The target is a VapC family toxin from a type II toxin-antitoxin system of Treponema primitia, and the binder is an 80-residue minibinder.

Target sequence: MDALLDASAIMAIILNEPNRDIVVKLTKGATLLSPEMISFEIGNALISLFKRHKLNETEVLKAYENFTKIPIRTLNPDMGKALKISCNYTIYAYDAYYLETAYRLKLPLITFDKNMAAVGKKMKITILNGEKNEGV

Starting binder: MREVTIEELLELASRVPNPEVAAYLIEKLREYDREYPEFADQAFLSWVALFLIGGGPPELLPDFDRELERVRRKYEERRR

Here is the predicted structure of the unmutated complex.
Amino acid sequence: MDALLDASAIMAIILNEPNRDIVVKLTKGATLLSPEMISFEIGNALISLFKRHKLNETEVLKAYENFTKIPIRTLNPDMGKALKISCNYTIYAYDAYYLETAYRLKLPLITFDKNMAAVGKKMKITILNGEKNEGV
Amino acid sequence: MREVTIEELLELASRVPNPEVAAYLIEKLREYDREYPEFADQAFLSWVALFLIGGGPPELLPDFDRELERVRRKYEERRR
């Protein structure tokens, strides 16, 4: 199985957040995929936590080192289609990159971002977050 | 596609906070390496890397054990 992971899923792993166990279970036997800008997103997310005093410098650098060891295959989004998704659903481009890639390649998307998940469901993308599928 | 090596997994396992869990995982990875000296199952090794980077949580050891057993059966079926 191939699965697309967004920054929230990867942050759960590298910072040992409560959702870490969900990501580990969902990825058994999976090839791990992300859009190529994932490294820039992780760097920005870690510094955001540093600026909010949630992480110190040592913790930021260790988390990023751990990220580099995750065997992720990167993919290029189709920028034109992603920007159309951003316009159609009034969402930030970085969310649309994940949604475009998942939609075009028919990949399940592992994310804990509620806005990305909601738009993904409208687009008929399989969203994986550990929640029960109650007919939604 | 980047290949995951047993050496990388052993290094990651050595960083697992619980020393009893770390020792268990290192032993199991070394057993795996001895049993399968040829090209390894990259889906399994990649998943183990993710599991170890996530701290090797003890509550997920049953999932690790099941994945290891699945891979062992797969290789035994190939050999016989």
């Amino acid at each position: 199985m191939d699965a697309l992971l967004d920054a929230s899923a990867i942050m759960a792993i590298i910072l040992n957040e409560p959702n870490r166990d969900i990501v580990v279970k969902l990825t058994k036997g999976a090839t791990l995929l992300s859009p190529e800008m994932i490294s820039f997103e992780i760097g920005n997310a870690l510094i955001s936590l540093f600026k909010r005093h949630k992480l110190n410098e040592t913790e930021v650098l260790k988390a990023y080192e751990n990220f580099t060891k995750i065997p992720i295959r990167t993919l290029n989004p189709d920028m034109g289609k992603a920007l159309k998704i951003s316009c159609n659903y009034t969402i930030y481009a970085y969310d649309a990159y994940y949604l475009e890639t998942a939609y075009r390649l028919k990949l399940p998307l592992i994310t804990f971002d509620k806005n990305m998940a909601a738009v993904g469901k409208k687009m008929k993308i399989t969203i994986l977050n550990g929640e029960k599928n109650e007919g939604v | 596609m980047r290949e995951v090596t047993i050496e990388e997994l052993l290094e990651l396992a050595s960083r697992v906070p619980n020393p009893e869990v770390a020792a268990y995982l290192i032993e199991k990875l070394r057993e795996y390496d001895r049993e399968y000296p040829e090209f390894a199952d990259q889906a399994f090794l990649s998943w183990v890397a993710l599991f170890l980077i996530g701290g090797g949580p003890p509550e997920l050891l049953p999932d690790f054990d099941r994945e290891l057993e699945r891979v062992r059966r797969k290789y035994e079926e190939r050999r016989r």

The site on the target combines hydrophobic residues (I13, V24, L32, I70, P71) with charged ones (R20, D21, K25, K28, K69), and the binder meets it mainly with helices 3 and 4. Every structure and binding effect here is computed, with nothing measured. All mutations are in the binder, and each mutant is compared with the reference, meaning the best design so far.

## Mutant 1: V4L

V4, in the binder's opening loop, rests against the target's P71. Lengthening it to leucine is expected to hurt, and no reliable complex emerges. The shorter valine may simply fit this spot better.

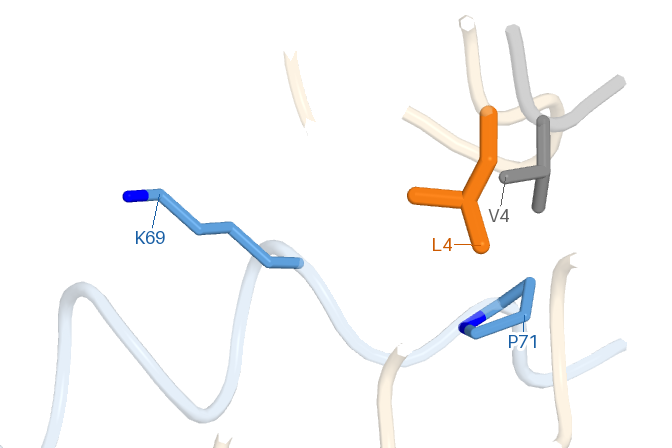
V4L near target K69 and P71, with the old side chain gray, the new one orange and target residues blue. Each close-up shows one of several predicted models, with close polar atoms joined by dashes; the text follows the consensus of the predictions, so the two can differ.

## Mutant 2: R15Q, W47L, G54T, G55V

Binder R15 sits near the target's like-charged K69. W47, on helix 3, covers target V24, T27 and K28 and hydrogen bonds to the V24 backbone. G54 makes a backbone hydrogen bond to target R20, while G55 grazes N16 and R20.

The set is expected to hurt badly, leaving the binder's placement uncertain. Leucine cannot supply tryptophan's hydrogen bond, and branched residues may crowd the glycine positions, but these effects cannot be separated.

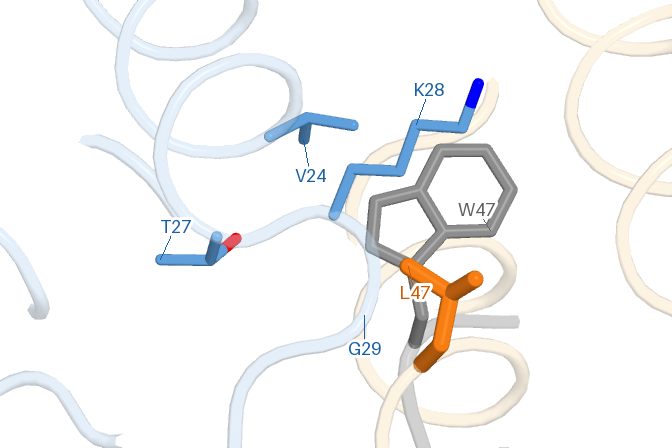
W47L with target V24, T27, K28 and G29.

## Mutant 3: R15Y, S46K, P57W, E59K

On the target, R15 neighbors K69, S46 touches P71, P57 leans on R20, and E59 lies near the like-charged D21. Together these mutations are expected to hurt severely. No dependable binding mode remains, so the added bulk at 46 and 57 may outweigh any relief of charge repulsion.

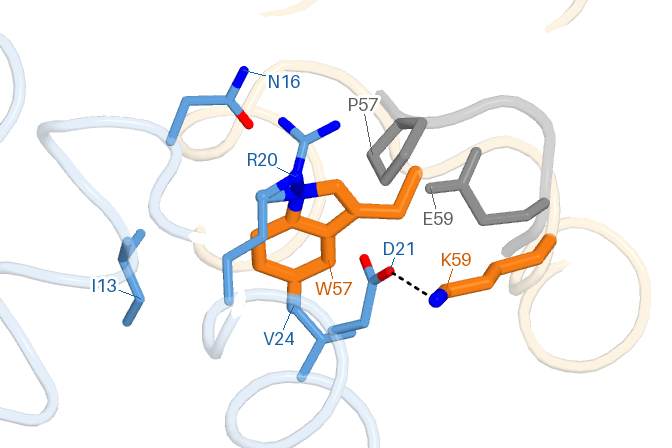
P57W and E59K with target I13, N16, R20, D21 and V24.

## Mutant 4: E11K, A43M, A49P, L50F

E11 and A49 only brush target K69 and P71, respectively, and A43 touches G29. L50 nestles among target I13, T27, L32 and I70. This combination is expected to hurt a great deal, and the complex becomes uncertain. Proline could disrupt helix 3 and phenylalanine could overfill the hydrophobic patch, though neither is tested alone.

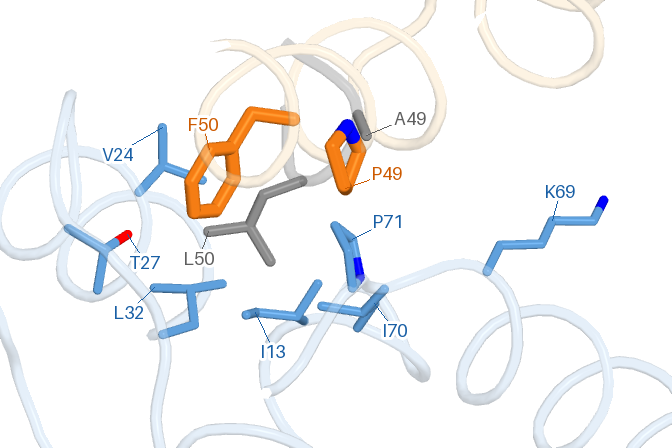
L50F and A49P with target I13, T27, L32, I70 and P71.

## Mutant 5: S46L

S46 on helix 3 lies against the target's P71. Leucine here is expected to hurt badly, and the model no longer settles on a placement. A hydrophobic residue sounds sensible beside proline, but there is probably room only for a small one.

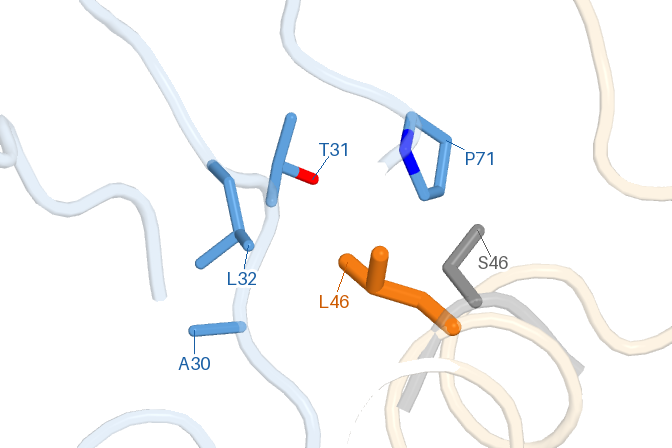
S46L with target A30, T31, L32 and P71.

## Mutant 6: R2I, L50F, G54R, E67N

R2 skims target K69 and P71, L50 fills the hydrophobic patch, G54 bonds to R20 through its backbone, and E67 lies along K28. Changing all four is expected to hurt substantially, with no trustworthy complex. An enlarged residue 50 and an arginine beside target R20 are both plausible culprits.

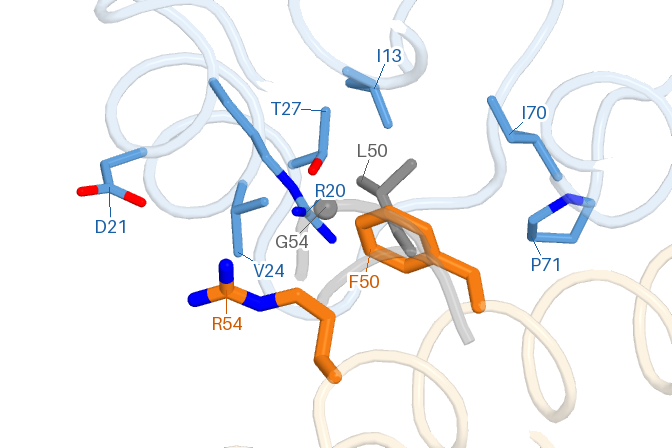
L50F and G54R with target I13, R20, V24, T27 and I70.

## Mutant 7: E11L, R15A, L50K, F51Q

E11 and R15 sit near target K69, while L50 occupies the hydrophobic patch and F51 covers target V24. The mutant is expected to hurt heavily and has no clear binding mode. It makes two central hydrophobic residues polar, and burying a lysine is likely to be costly.

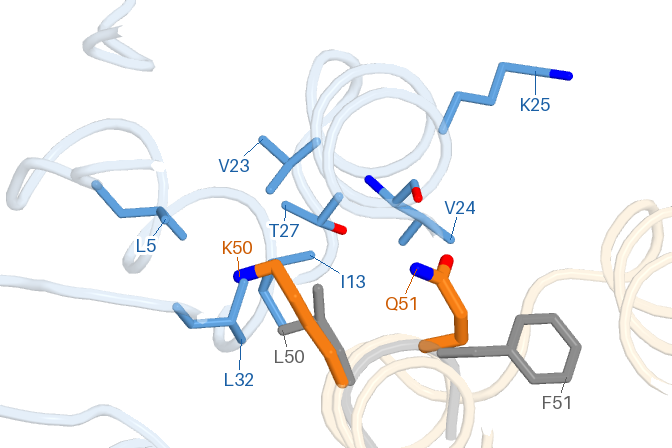
L50K and F51Q, overlaid on the reference's pose, with target I13, V24, T27 and L32.

## Mutant 8: F51Q

Now F51, which touches only target V24, changes by itself. This too is expected to hurt greatly, and the placement becomes unreliable. Glutamine probably cannot replace the ring's nonpolar cover over V24, and the ring may also support the binder's own fold.

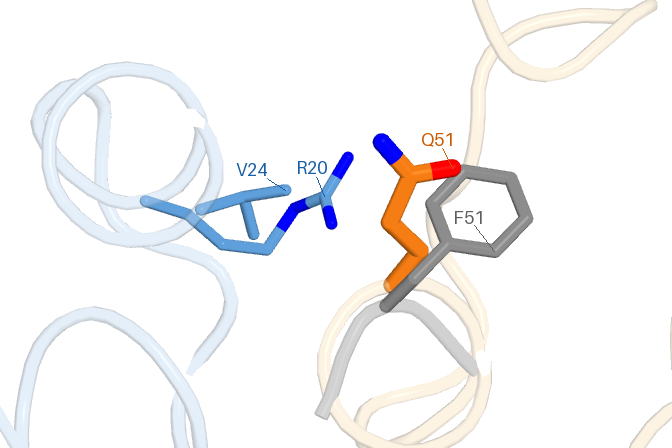
F51Q with target R20 and V24.

## Mutant 9: R66E

R66, on helix 4, holds a positive charge near the target's K28. Reversing that charge is expected to help. E66 forms a salt bridge with K28, so repulsion presumably gives way to attraction. This mutant becomes the reference.

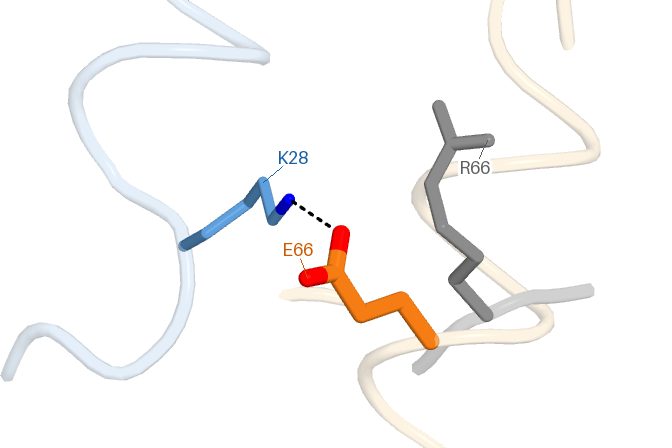
R66E with target K28.

## Mutant 10: L50Y, I53L, P57A, R70N

L50 shares target I13 and I70 with I53, which also reaches N66 and K69. P57 meets target R20, and binder R70 just grazes G29. The group is expected to hurt badly, and no convincing complex forms. Tyrosine's size and hydroxyl may suit the hydrophobic patch poorly, but the other mutations could contribute.

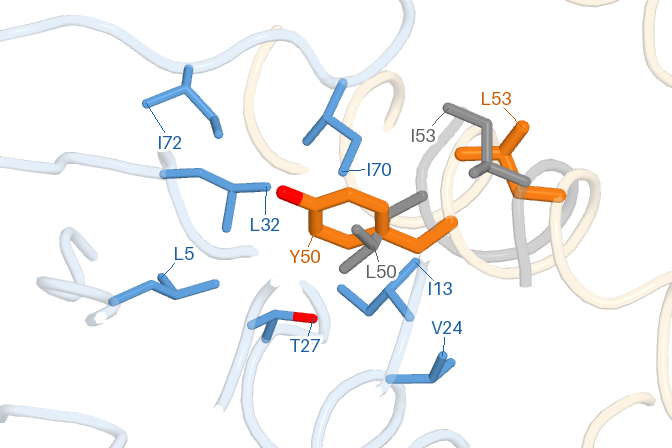
L50Y and I53L with target I13, V24, T27, L32 and I70.

## Mutant 11: D33Q

D33 is on helix 2 and has no lasting contact with the target. Glutamine is expected to make little difference. It makes no contact either, which fits a position away from the interface, and it is not kept.

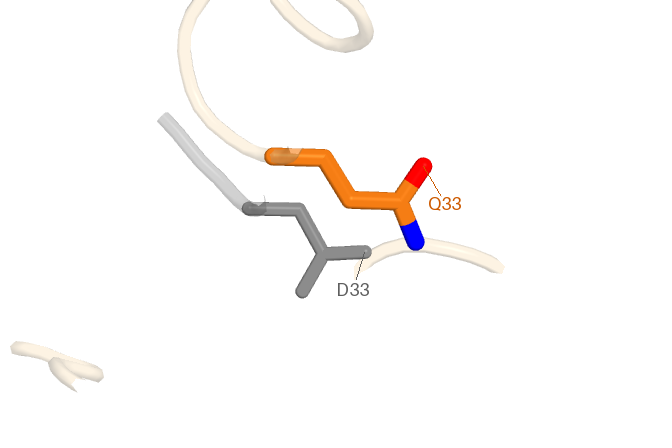
D33Q, with no target residue close enough to draw.

## Mutant 12: G54A

G54, at the end of helix 3, hydrogen bonds to target R20 through its backbone. Adding a methyl group is expected to help. A54 keeps the bond and gains side-chain contact with target I13 and R20. It likely fills a small gap, and alanine also favors a helix more than glycine does. G54A joins the reference.

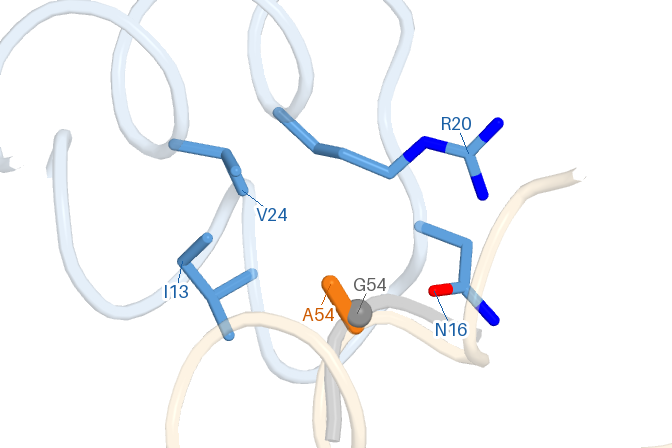
G54A with target I13, N16, R20 and V24.

## Mutant 13: A40E

A40 sits in a binder loop without any steady target contact. Glutamate there is expected to help, and it is carried forward. E40 also stays clear of the target, so the contacts don't explain the gain.

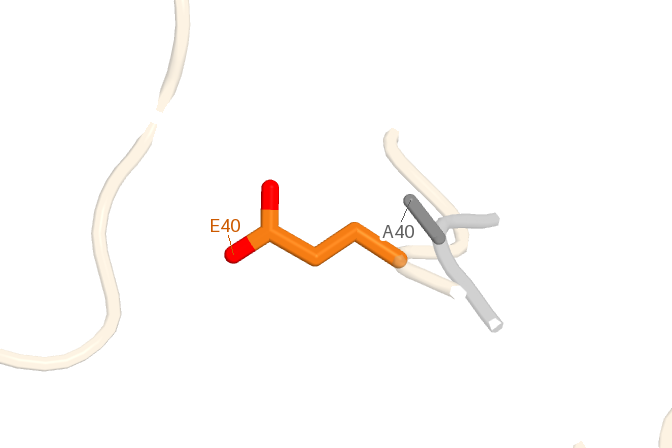
A40E, with no target residue within drawing range.

## Mutant 14: W47F

W47 spans target V24, T27 and K28 and hydrogen bonds to the V24 backbone. The smaller aromatic is expected to hurt a lot. F47 still touches V24 and K28 but loses T27 and the hydrogen bond, having no ring NH. Binder F51 also loses contact with target V24, as does A54 with I13 and R20, suggesting that tryptophan seats this whole stretch of helix.

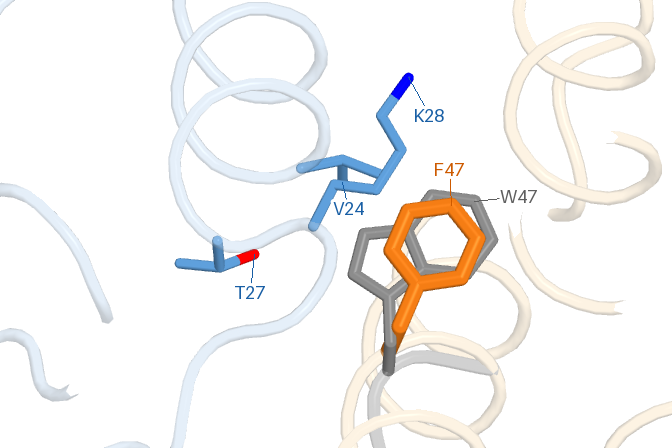
W47F with target V24, T27 and K28.

## Mutant 15: L60E

L60, on helix 4, lies across target D21, V24 and K25. Glutamate is expected to hurt sharply, leaving the pose in doubt. Although K25 offers a positive partner, the mutation probably strips hydrophobic cover from V24 and puts a negative charge beside D21.

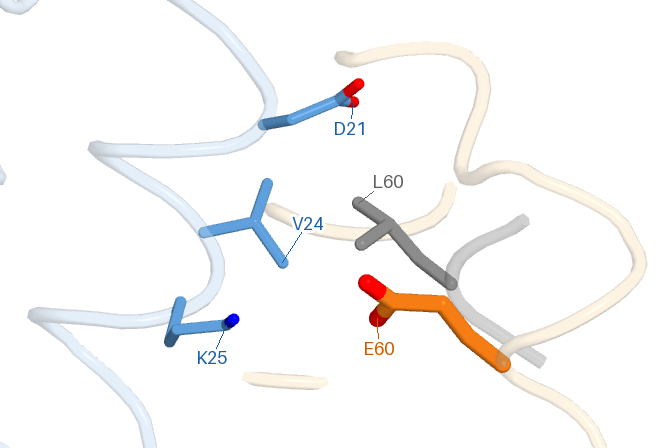
L60E with target D21, V24 and K25.

## Mutant 16: E66Y

E66 makes a salt bridge with target K28. Swapping in tyrosine is expected to hurt considerably. Y66 holds no steady target contact, which supports the idea that negative charge is what pays here.

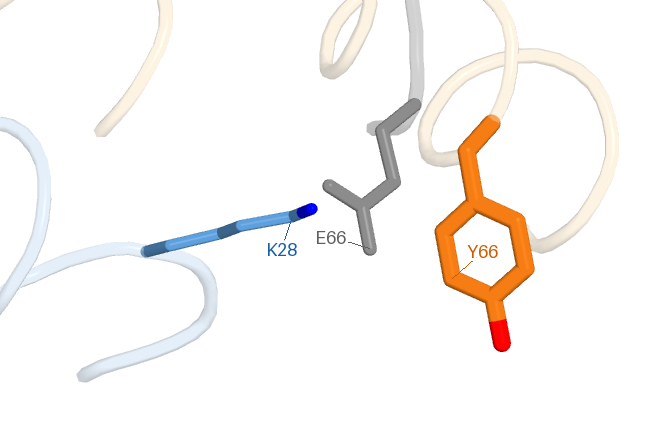
E66Y with target K28.

## Mutant 17: E40A, A43Q, P57S, E67Q

In the current reference, neither E40 nor A43 touches the target consistently. P57 rests on target R20, and E67 on K28. Taken together, the mutations are expected to help.

Q43 contacts target G29 and A30 and hydrogen bonds to the G29 backbone. S57 trades the R20 contact for a hydrogen bond to target D21, Q67 stays against K28, and A40 makes no contact. The new hydrogen bonds are a plausible reason, but no single mutation can take the credit. All four enter the reference, which undoes A40E.

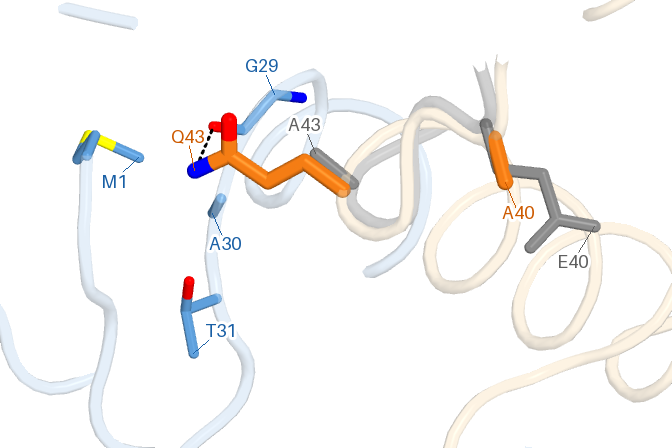
A43Q and E40A with target M1, G29, A30 and T31.

## Mutant 18: V4I, W47I, L60E, D63E

V4 touches target P71, W47 and L60 both cover V24, and D63 forms a salt bridge with K28. This set is expected to hurt badly, and the binder has no dependable placement. L60E and the loss of tryptophan are each damaging alone, so little can be inferred about V4I or D63E.

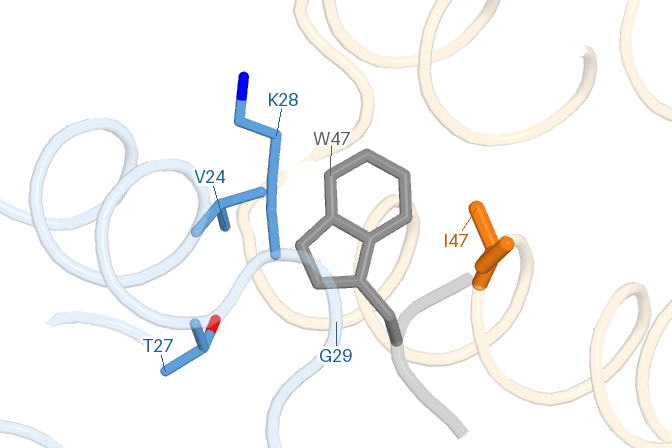
W47I, overlaid on the reference's pose, with target V24, T27, K28 and G29.

## Mutant 19: R15G

R15, on helix 1, sits close to the positive target K69. Glycine is expected to leave binding about the same. The like-charge pairing disappears and binder M1 gains contact with target R73, while A54 loses its packing against R20. These shifts may cancel, or the repulsion may be minor. The mutation is not kept.

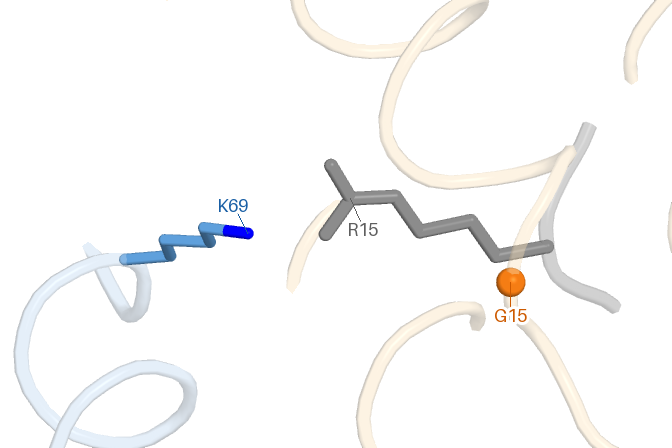
R15G with target K69.

## What the target wants

The best design is mutant 17, which carries A43Q, G54A, P57S, R66E and E67Q and is predicted to bind far better than the start.

Final binder: MREVTIEELLELASRVPNPEVAAYLIEKLREYDREYPEFADQQFLSWVALFLIAGGSPELLPDFDEQLERVRRKYEERRR

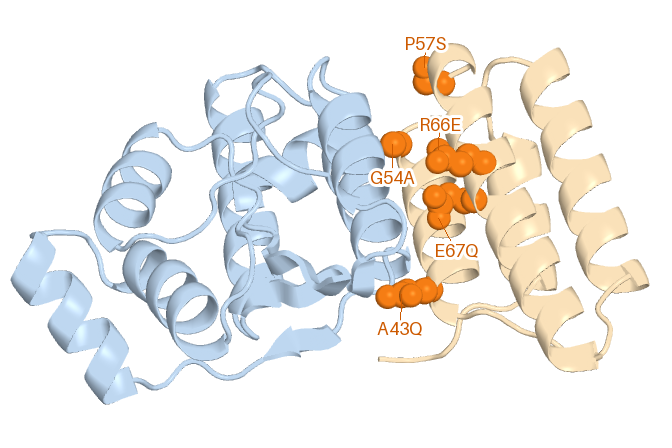
The final complex, with the target pale blue, the binder pale orange and side chains that differ from the start as orange spheres.

The predictions favor a closely fitted hydrophobic center. Binder W47 supplies both a broad ring and a backbone-directed hydrogen bond, and F51 and L60 join it around target V24. L50 and I53 cover target I13 and I70, though the case for these two rests on their contacts and on combined mutants. Small side chains suit the tight spots: valine at 4 and serine at 46 beside target P71, and alanine at 54 beside I13 and R20.

Around that center, the predictions favor acidic residues facing target K28, with E66 alongside D63. Hydrogen bonds from Q43 to the target's G29 backbone and from S57 to D21 also look useful, although they are only tested together.

The changes to avoid are enlarging binder residues 4 or 46, replacing W47, making 51 or 60 polar, and giving up the negative charge at 66.